A binder for this site on a PLAT domain-containing protein from Acetivibrio straminisolvens has a mixed chemical problem to solve. The target's strands present aromatic rings, positively charged lysines and exposed backbone, while the neighbouring loops add acidic and small polar groups. Covering the rings takes nonpolar surface, yet any polar group stripped of its water needs a new partner.

The target sequence is: MDNFINRDEGLGICRLQVVIKTSNDLWSGTDDNVYMEIKFDDGEHKVYLNTDWHNDFERGDVDTFNINLPRRVQKSSIKSFEFYKKGSDDWKIEWIKISDIETGEVLCYEQGINRKLNLSGERVVISSGYWNDPV

The starting binder, a 121-residue nanobody, is: QVQLVESGGGLVQAGGSLRLSCAASGFISSNSETHWYRQAPGKEREWVAAIDYSGGSTHYADSVKGRFTISRDNAKNTVYLQMNSLKPEDTAVYYCNVLVIDRDKNIDDYWGQGTQVTVSS

A model of the two together, with the target as the first chain:
């Protein structure tokens, strides 16, 4: 549904910093394409997580992605950040941190994930319910 | 707006080969990726292979590595999937998917209607 903060100056989110730590464990990195999907109440938005000319997600790497969204969105409209890759390589994520670049607010910081993704379509999901009491 | 048409599917005996084509109409920017997916009856859609616009970066699912080769001919605006040593478990509808990636890494994606591949034993 519509987002009432489309033109708000300093309100809502349009610039995200996503920081991902790939595990130091053997075979943890990947050359596969990695994506982030932002799920909203009434839609979704997909972002490619890659830097030009860099081998992202090497074993033990901390990779930083600064993302400019096409529109400003309210924090409350975001249901989840979902991370996945294409291809058959293993990828083991240790932690993910997502921040609003403009305010410096840490939106979520998921530590100790240590989850291996080795099949197309598997996802690490960080839902907005994590920030609120689920009950 | 991009329209994708897959072709080249059919019936083939195990051990045989097929070459699928994904022909695009409309403009495809140089910052794009093309993927093949497949979906067998009653199963979830499965990623198969990917190629970047230049053709320099290719990726494959483990189940097809060494048997399938993805390639492209940008003059024909077409991506190919060469499938060799086909097995009954390769039977599926194969879909072409193009991701158009803008300067901010935001993605618009497009899908074809699919082409049936049937591998008989």
């Amino acid at each position: 549904m519509d987002n009432f903060i489309n033109r708000d100056e300093g309100l809502g989110i349009c610039r995200l910093q996503v920081v991902i730590k790939t595990s130091n464990d053997l075979w943890s990195g990947t050359d596969d394409n990695v994506y982030m999907e932002i799920k909203f109440d009434d839609g979704e938005h997909k972002v490619y997580l890659n830097t030009d000319w860099h081998n992202d997600f090497e074993r033990g790497d901390v990779d930083t992605f600064n993302i400019n969204l096409p529109r400003r969105v309210q924090k409350s409209s975001i249901k989840s950040f979902e991370f996945y890759k294409k291809g058959s390589d293993d990828w083991k994520i240790e932690w993910i941190k997502i921040s609003d670049i403009e305010t410096g607010e840490v939106l979520c910081y998921e530590q100790g994930i240590n989850r291996k993704l080795n099949l197309s379509g598997e996802r690490v999901v960080i839902s907005s319910g994590y920030w609120n009491d689920p009950v | 707006q991009v329209q994708l048409v897959e072709s080249g599917g059919g019936l083939v005996q195990a051990g045989g080969s097929l070459r699928l084509s994904c022909a695009a109409s409309g403009f495809i920017s140089s910052n794009s990726e093309t993927h093949w997916y497949r979906q067998a009856p009653g199963k979830e859609r499965e990623w198969v292979a990917a190629i970047d616009y230049s053709g320099g970066s290719t990726h494959y699912a483990d189940s097809v590595k060494g048997r399938f080769t993805i390639s492209r001919d940008n003059a024909k605006n077409t991506v190919y999937l060469q499938m060799n040593s086909l097995k009954p478990e390769d039977t599926a509808v194969y879909y072409c998917n193009v991701l158009v990636i803008d300067r901010d890494k935001n993605i618009d994606d497009y899908w074809g209607q699919g082409t049936q591949v049937t591998v008989s034993s």

Residues are numbered sequentially along each chain, without an antibody numbering scheme. All structures and changes in binding described here come from computation, and none has been measured.

In the starting model, the binder's CDR3 loop lies along a target strand, pairing backbone to backbone with target Lys46 and Tyr48. CDR1 reaches target Asn33, Tyr35 and Lys86, and framework residues meet the stretch from target Lys86 to Ser88. Each mutant is built on the best design so far and compared with it; substitutions always refer to the binder.

The first mutant is p.Asn106Leu + p.Ile107Tyr, in CDR3. Asn106 hydrogen-bonds to target His45 and the backbone of target Asn68. Ile107 rests against target Tyr35, Lys46, Val47 and Tyr48, and pairs with the Lys46 backbone. The combination is predicted to be damaging, and no reliable bound arrangement emerges. Tyrosine may be too bulky for the space isoleucine fills, although the two substitutions cannot be judged separately here.

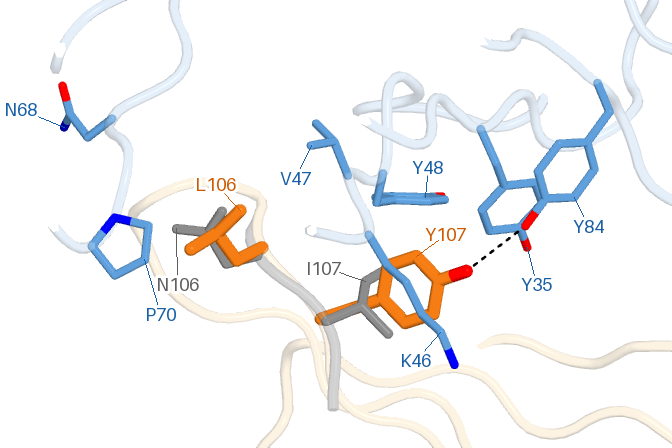
Positions of p.Asn106Leu + p.Ile107Tyr near target Tyr35, Tyr48 and Asn68, with old side chains gray, new ones orange and target residues blue. Each close-up shows one of several predicted models, with close polar atoms joined by dashes; the discussion ignores those that don't recur across predictions.

Next comes p.Lys105Asn + p.Asp109Glu, also in CDR3. Lys105 lies against target Tyr48 and pairs with its backbone, while Asp109 forms a salt bridge with target Lys46. This mutant is predicted to be advantageous, and both substitutions are carried forward. Asn105 preserves the Tyr48 contacts, and Glu109 bridges to target Lys86 as well as Lys46. Binder Asn97 and Leu99 also engage that Lys86, as binder Trp47 leaves it for target Ser88. Glutamate's extra methylene plausibly lets one carboxylate reach both lysines, though Asn105 may contribute.

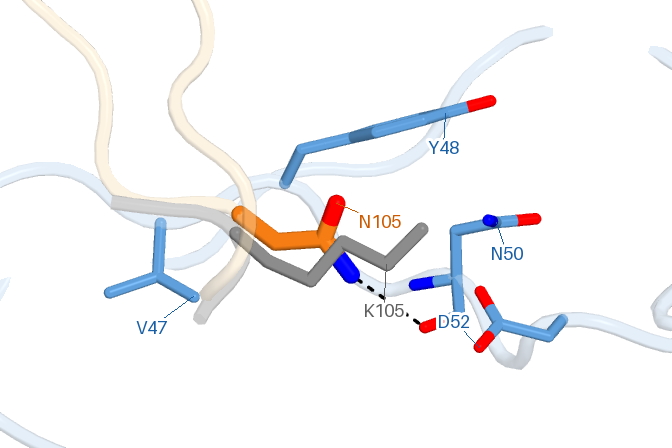
The p.Lys105Asn substitution beside target Val47, Tyr48 and Asn50.

In p.Glu33Phe + p.Leu99Gln + p.Ile101Arg, CDR1 and CDR3 change together. Glu33 hydrogen-bonds to target Asn33 and Tyr35, Leu99 touches target Tyr35 and Lys86, and Ile101 leans on target Tyr48. The result is predicted to be severely damaging, with no dependable pose. Placing polar and charged groups where aliphatic side chains covered the tyrosines is one likely cost, and phenylalanine could add crowding.

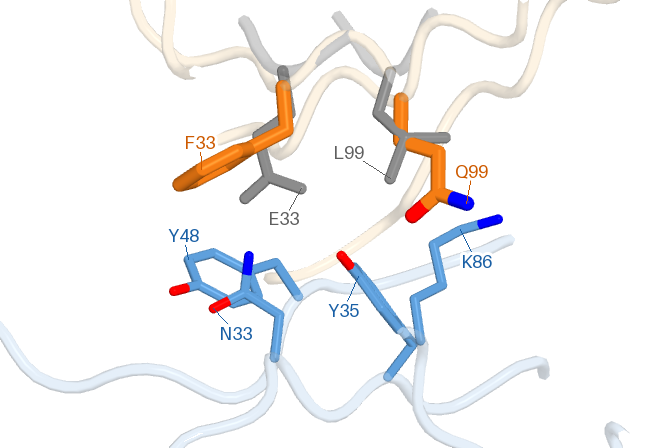
The p.Glu33Phe and p.Leu99Gln substitutions, overlaid on the earlier pose, with target Asn33, Tyr35 and Lys86.

The mutant p.Glu33Asp + p.Ile107Pro shortens the acid that bonds to target Asn33 and Tyr35, and replaces the isoleucine lying along target Lys46 to Tyr48. It is predicted to be highly damaging, and the binder cannot be placed with confidence. Proline has no backbone NH to donate, so it probably disrupts the pairing with target Lys46. Aspartate's share of the harm is unknown.

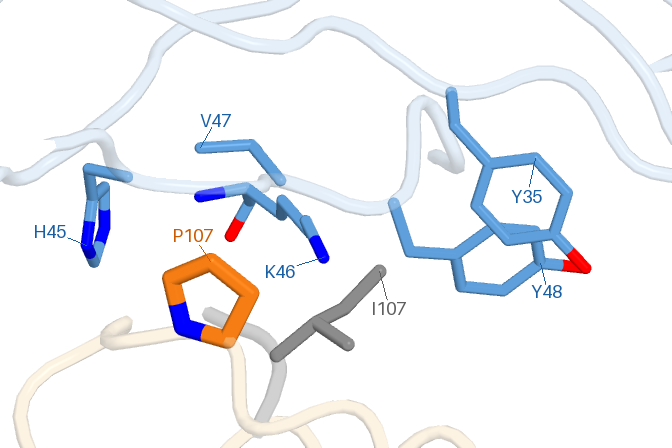
The p.Ile107Pro substitution, overlaid on the earlier pose, beside target Lys46, Val47 and Tyr48.

With p.Leu99Val + p.Glu109Phe, the residues replaced are the leucine against target Tyr35 and Lys86 and the glutamate between target Lys46 and Lys86. Together they are predicted to be very damaging. No convincing complex is found. Phenylalanine cannot form a salt bridge, and the shorter valine may fall short of the tyrosine.

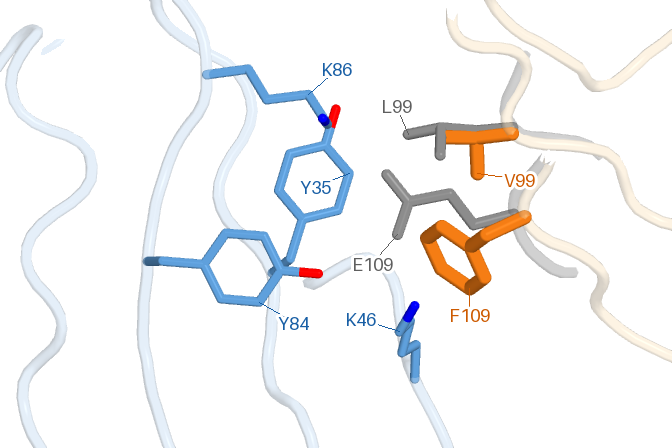
The p.Leu99Val + p.Glu109Phe pair, overlaid on the earlier pose, with target Tyr35, Lys46 and Lys86.

The CDR3 mutant p.Asp104Tyr + p.Ile107Phe + p.Glu109Leu alters the hydrogen bond to target Asn68, the packing around target Tyr35 and Tyr48, and the salt bridges to the target lysines. This set is predicted to be strongly damaging, leaving the binding mode unresolved. Added hydrophobic bulk seems a poor exchange for well-placed acids, and another aromatic ring at 107 may fit badly.

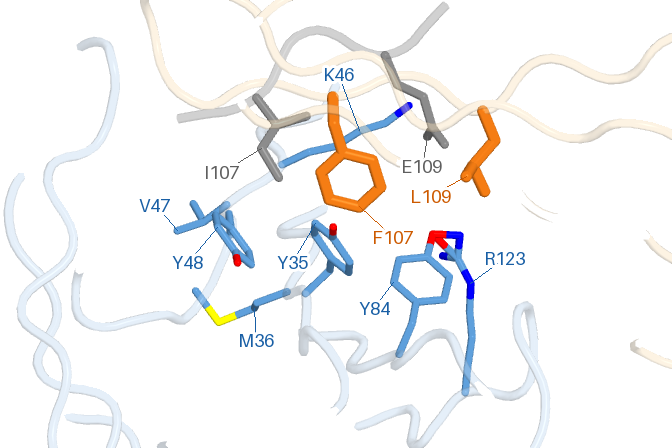
The p.Ile107Phe and p.Glu109Leu substitutions near target Tyr35, Lys46 and Tyr48.

A lone CDR1 substitution, p.Glu33Ile, removes the carboxylate that hydrogen-bonds to target Asn33 and Tyr35. It is predicted to be advantageous and joins the best design so far. Ile33 nestles against target Tyr48, while binder His35 now bonds to target Tyr35 and binder His59 to target Asp32. Binder Trp47 returns from target Ser88 to Lys86, which loses its contacts with binder Asn97 and Leu99. The gain may reflect the new packing, or the removal of a charge that is costly to bury.

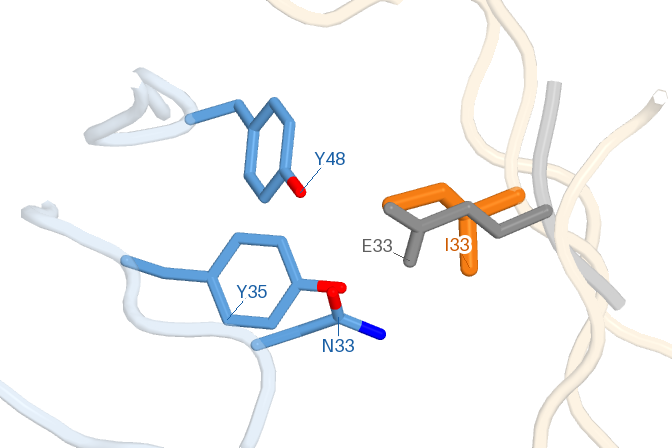
The p.Glu33Ile substitution with target Asn33, Tyr35 and Tyr48.

The pair p.Ile101Tyr + p.Ile107Gly changes CDR3 isoleucines that both touch target Tyr48, with Ile107 also covering target Tyr35, Lys46 and Val47. The mutant is predicted to be badly damaging and yields no trustworthy pose. Glycine would leave a hollow and loosen the paired backbone, which a larger ring at 101 is unlikely to make up for.

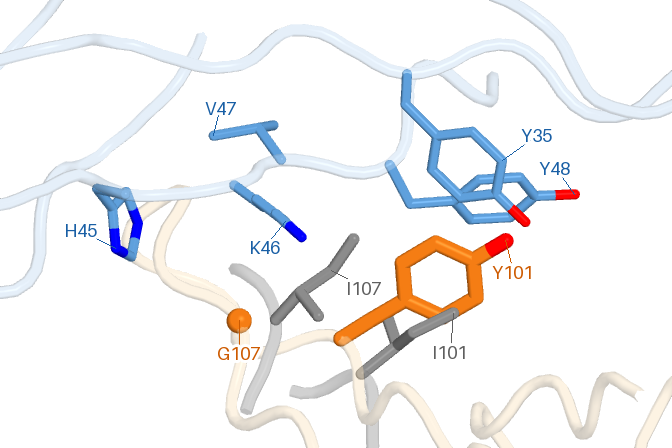
The p.Ile101Tyr + p.Ile107Gly pair, overlaid on the earlier pose, near target Tyr35 and Tyr48.

In p.His35Arg + p.Ile101Phe, the CDR1 histidine being replaced bonds to target Tyr35 and touches target Lys86, and the isoleucine sits on target Tyr48. These substitutions are predicted to be severely damaging, with the binder's position left uncertain. Arginine would bring a positive charge close to the target lysine, and phenylalanine may overfill the space beside Tyr48.

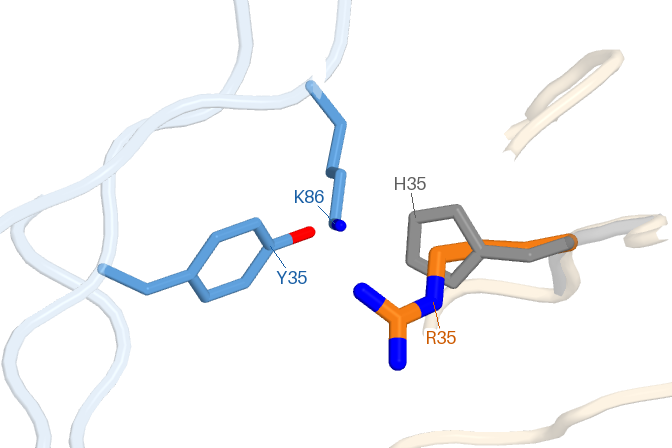
The p.His35Arg substitution, overlaid on the earlier pose, beside target Tyr35 and Lys86.

Every CDR changes in p.Ile33Gln + p.Ser57Asn + p.Asn106Leu. Ile33 touches target Tyr48, Ser57 in CDR2 has no lasting target contact, and Asn106 bonds to target His45 and the Asn68 backbone. The combination is predicted to be advantageous, so all of it is kept. Gln33 hydrogen-bonds to target Tyr35, Leu106 settles against target Pro70, and Asn57 finds no stable partner. A neutral amide may offer glutamate's bonding without its charge, and leucine suits proline's nonpolar ring, but neither effect is isolated. Leu106 also appeared in the first mutant, so suspicion there now falls more on Tyr107.

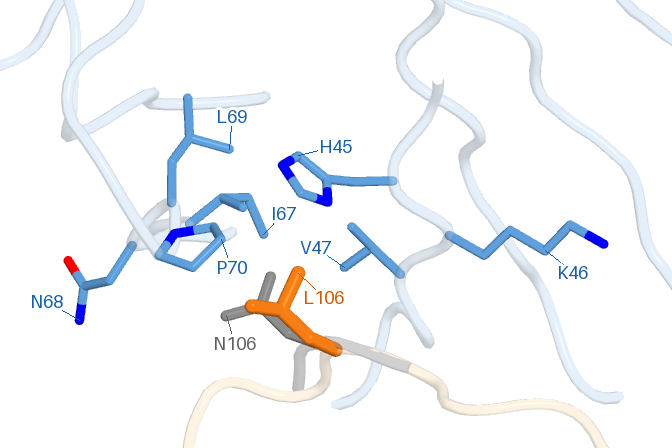
The p.Asn106Leu substitution near target His45, Asn68 and Pro70.

On its own, p.Gln33Val takes away the amide that bonds to target Tyr35. This is predicted to be highly damaging, and no credible pose remains. Hydrogen-bond loss is an incomplete explanation, because isoleucine served well here earlier. Valine may be too short to reach either target tyrosine usefully, though the surrounding design has also changed.

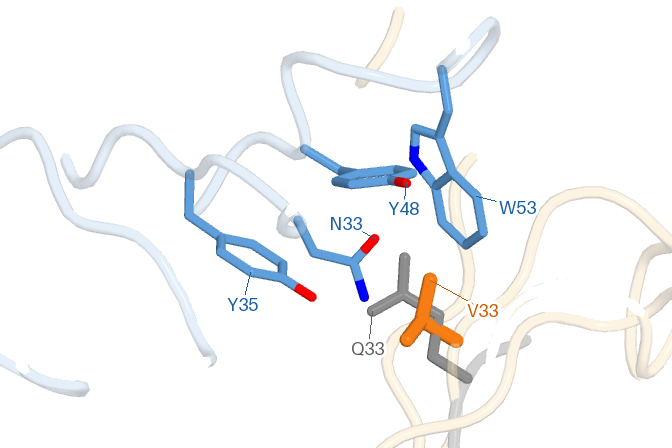
The p.Gln33Val substitution with target Asn33, Tyr35 and Tyr48.

The mutant p.Ser54Pro + p.Asn105Gly alters a CDR2 serine with no persistent target contact and the asparagine on target Tyr48, whose side chain now joins its backbone in bonding to that residue's main chain. It is predicted to be very damaging, without a well-defined complex. Glycine removes the side-chain contacts and adds flexibility, while proline could distort CDR2.

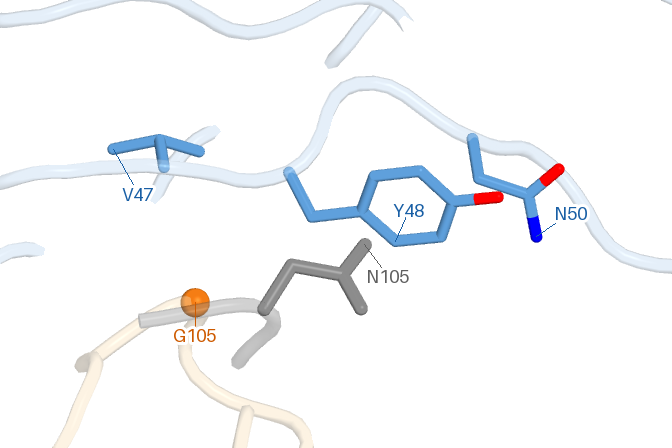
The p.Asn105Gly substitution, overlaid on the earlier pose, beside target Tyr48 and Asn50.

Both positions in p.Asn105Ser + p.Ile107Pro pair with the target backbone, Asn105 at Tyr48 and Ile107 at Lys46. The change is predicted to be strongly damaging, and the model offers no secure placement. Proline's missing NH is again a likely cause, and serine may lack asparagine's reach.

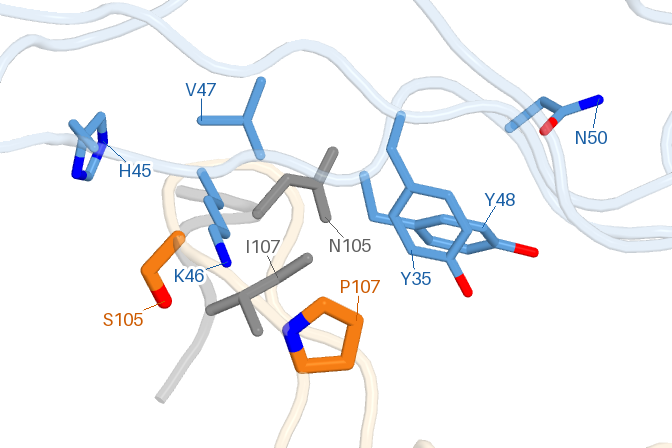
The p.Asn105Ser + p.Ile107Pro pair along target Lys46, Val47 and Tyr48.

Neither residue replaced in p.Asn31Lys + p.Thr58Ile, in CDR1 and CDR2 respectively, makes regular contact with the target. The mutant is predicted to be advantageous and becomes the best design so far. The new side chains also stay clear of the target, but binder Asn57 gains a hydrogen bond to target Asn33, and binder Asp104 stops packing against target Asn68 while still bonding to it. A subtle repositioning of CDR2 is possible, although the contacts do not establish the cause.

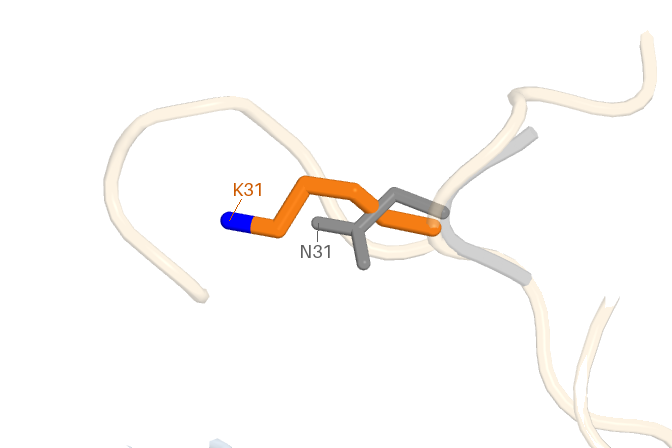
The p.Asn31Lys substitution, with no target residue near enough to be drawn.

Back in CDR3, p.Val100Ile + p.Asn105Gly + p.Ile107Val changes a valine with no consistent target contact and the residues paired with target Tyr48 and Lys46. The outcome is predicted to be severely damaging, with no reliable pose. Glycine and valine both trim side chains from the paired segment, probably weakening its fit; Ile100's role is unclear.

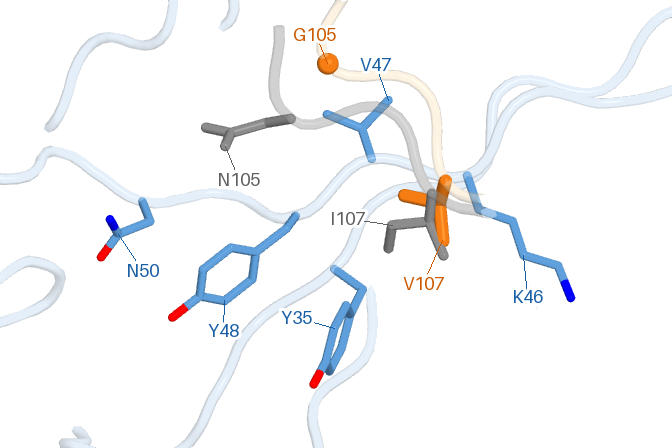
The p.Asn105Gly and p.Ile107Val substitutions, overlaid on the earlier pose, near target Lys46 and Tyr48.

The mutant p.Leu99Phe + p.Leu106Ile replaces the leucines resting on target Tyr35 and Pro70, respectively. It is predicted to be highly damaging, and the complex is poorly defined. Both positions stay hydrophobic, which points to shape: phenylalanine is larger, and isoleucine branches closer to the backbone.

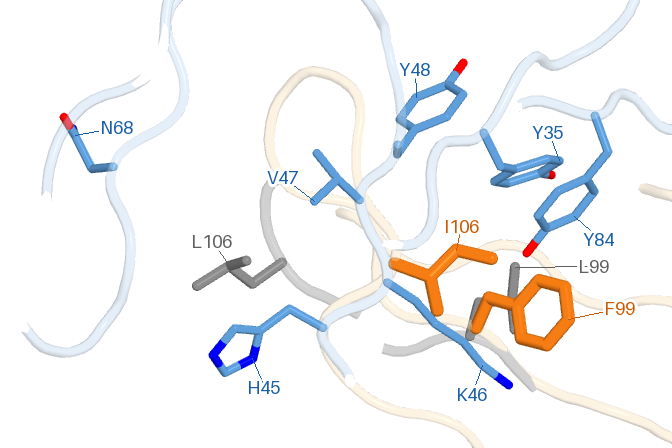
The p.Leu99Phe + p.Leu106Ile pair, overlaid on the earlier pose, near target Tyr35 and His45.

The same leucines, against target Tyr35 and Pro70, change in p.Leu99Ile + p.Leu106Val. This too is predicted to be very damaging, with no convincing placement. Both replacements branch at the beta carbon, so they may fail to put nonpolar surface where leucine does. Which position matters more remains open.

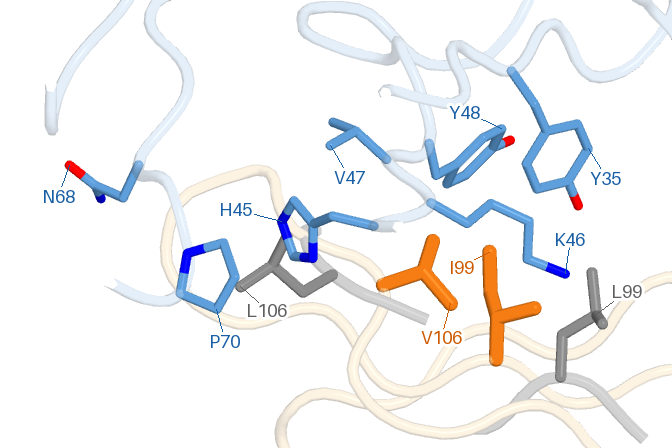
The p.Leu99Ile + p.Leu106Val pair with target Tyr35, Tyr48 and Pro70.

The best design overall carries p.Asn31Lys + p.Glu33Gln + p.Ser57Asn + p.Thr58Ile + p.Lys105Asn + p.Asn106Leu + p.Asp109Glu. It is predicted to be greatly advantageous relative to the start, and its interface is modelled with confidence.

Its sequence is: QVQLVESGGGLVQAGGSLRLSCAASGFISSKSQTHWYRQAPGKEREWVAAIDYSGGNIHYADSVKGRFTISRDNAKNTVYLQMNSLKPEDTAVYYCNVLVIDRDNLIDEYWGQGTQVTVSS

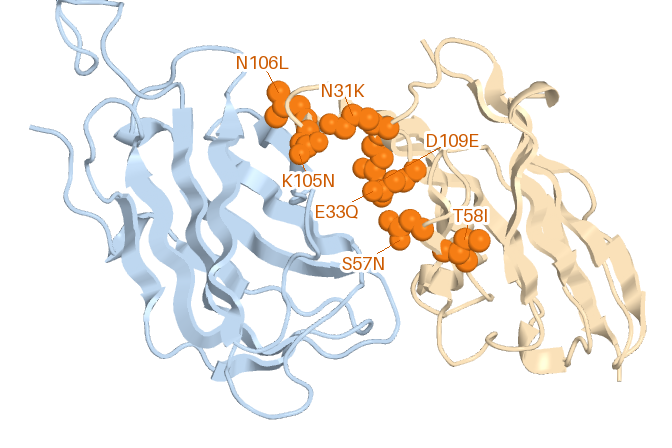
The final complex, with the target pale blue, the binder pale orange and side chains that differ from the start as orange spheres.

For this target, the predictions favor a CDR3 that pairs with the backbone of target Lys46 and Tyr48 through binder Ile107 and Asn105. Around that pairing they favor closely fitted aliphatic side chains: binder Leu99 on target Tyr35, Ile101 on target Tyr48, Leu106 on target Pro70, and Ile107 across both tyrosines. Acids belong at binder 109, where glutamate retains the salt bridge to target Lys46 in the final model, and probably at 104, facing target Asn68.

At binder 33, the predictions favor an uncharged residue with enough reach, glutamine or isoleucine, and disfavor valine. Binder His35 bonds to target Tyr35, Asn57 to target Asn33, His59 to target Asp32 and Lys65 to target Ser88, while framework Trp47 covers target Lys86, Gly87 and Leu119.

The changes to avoid appear to be proline or glycine in the paired segment, aromatic replacements for the fitted aliphatic residues, beta-branched substitutes for the leucines, loss of the acid at 109, and positive charge beside target Lys86. Most were tried only in combination, so these warnings are firmer as a pattern than for any single substitution.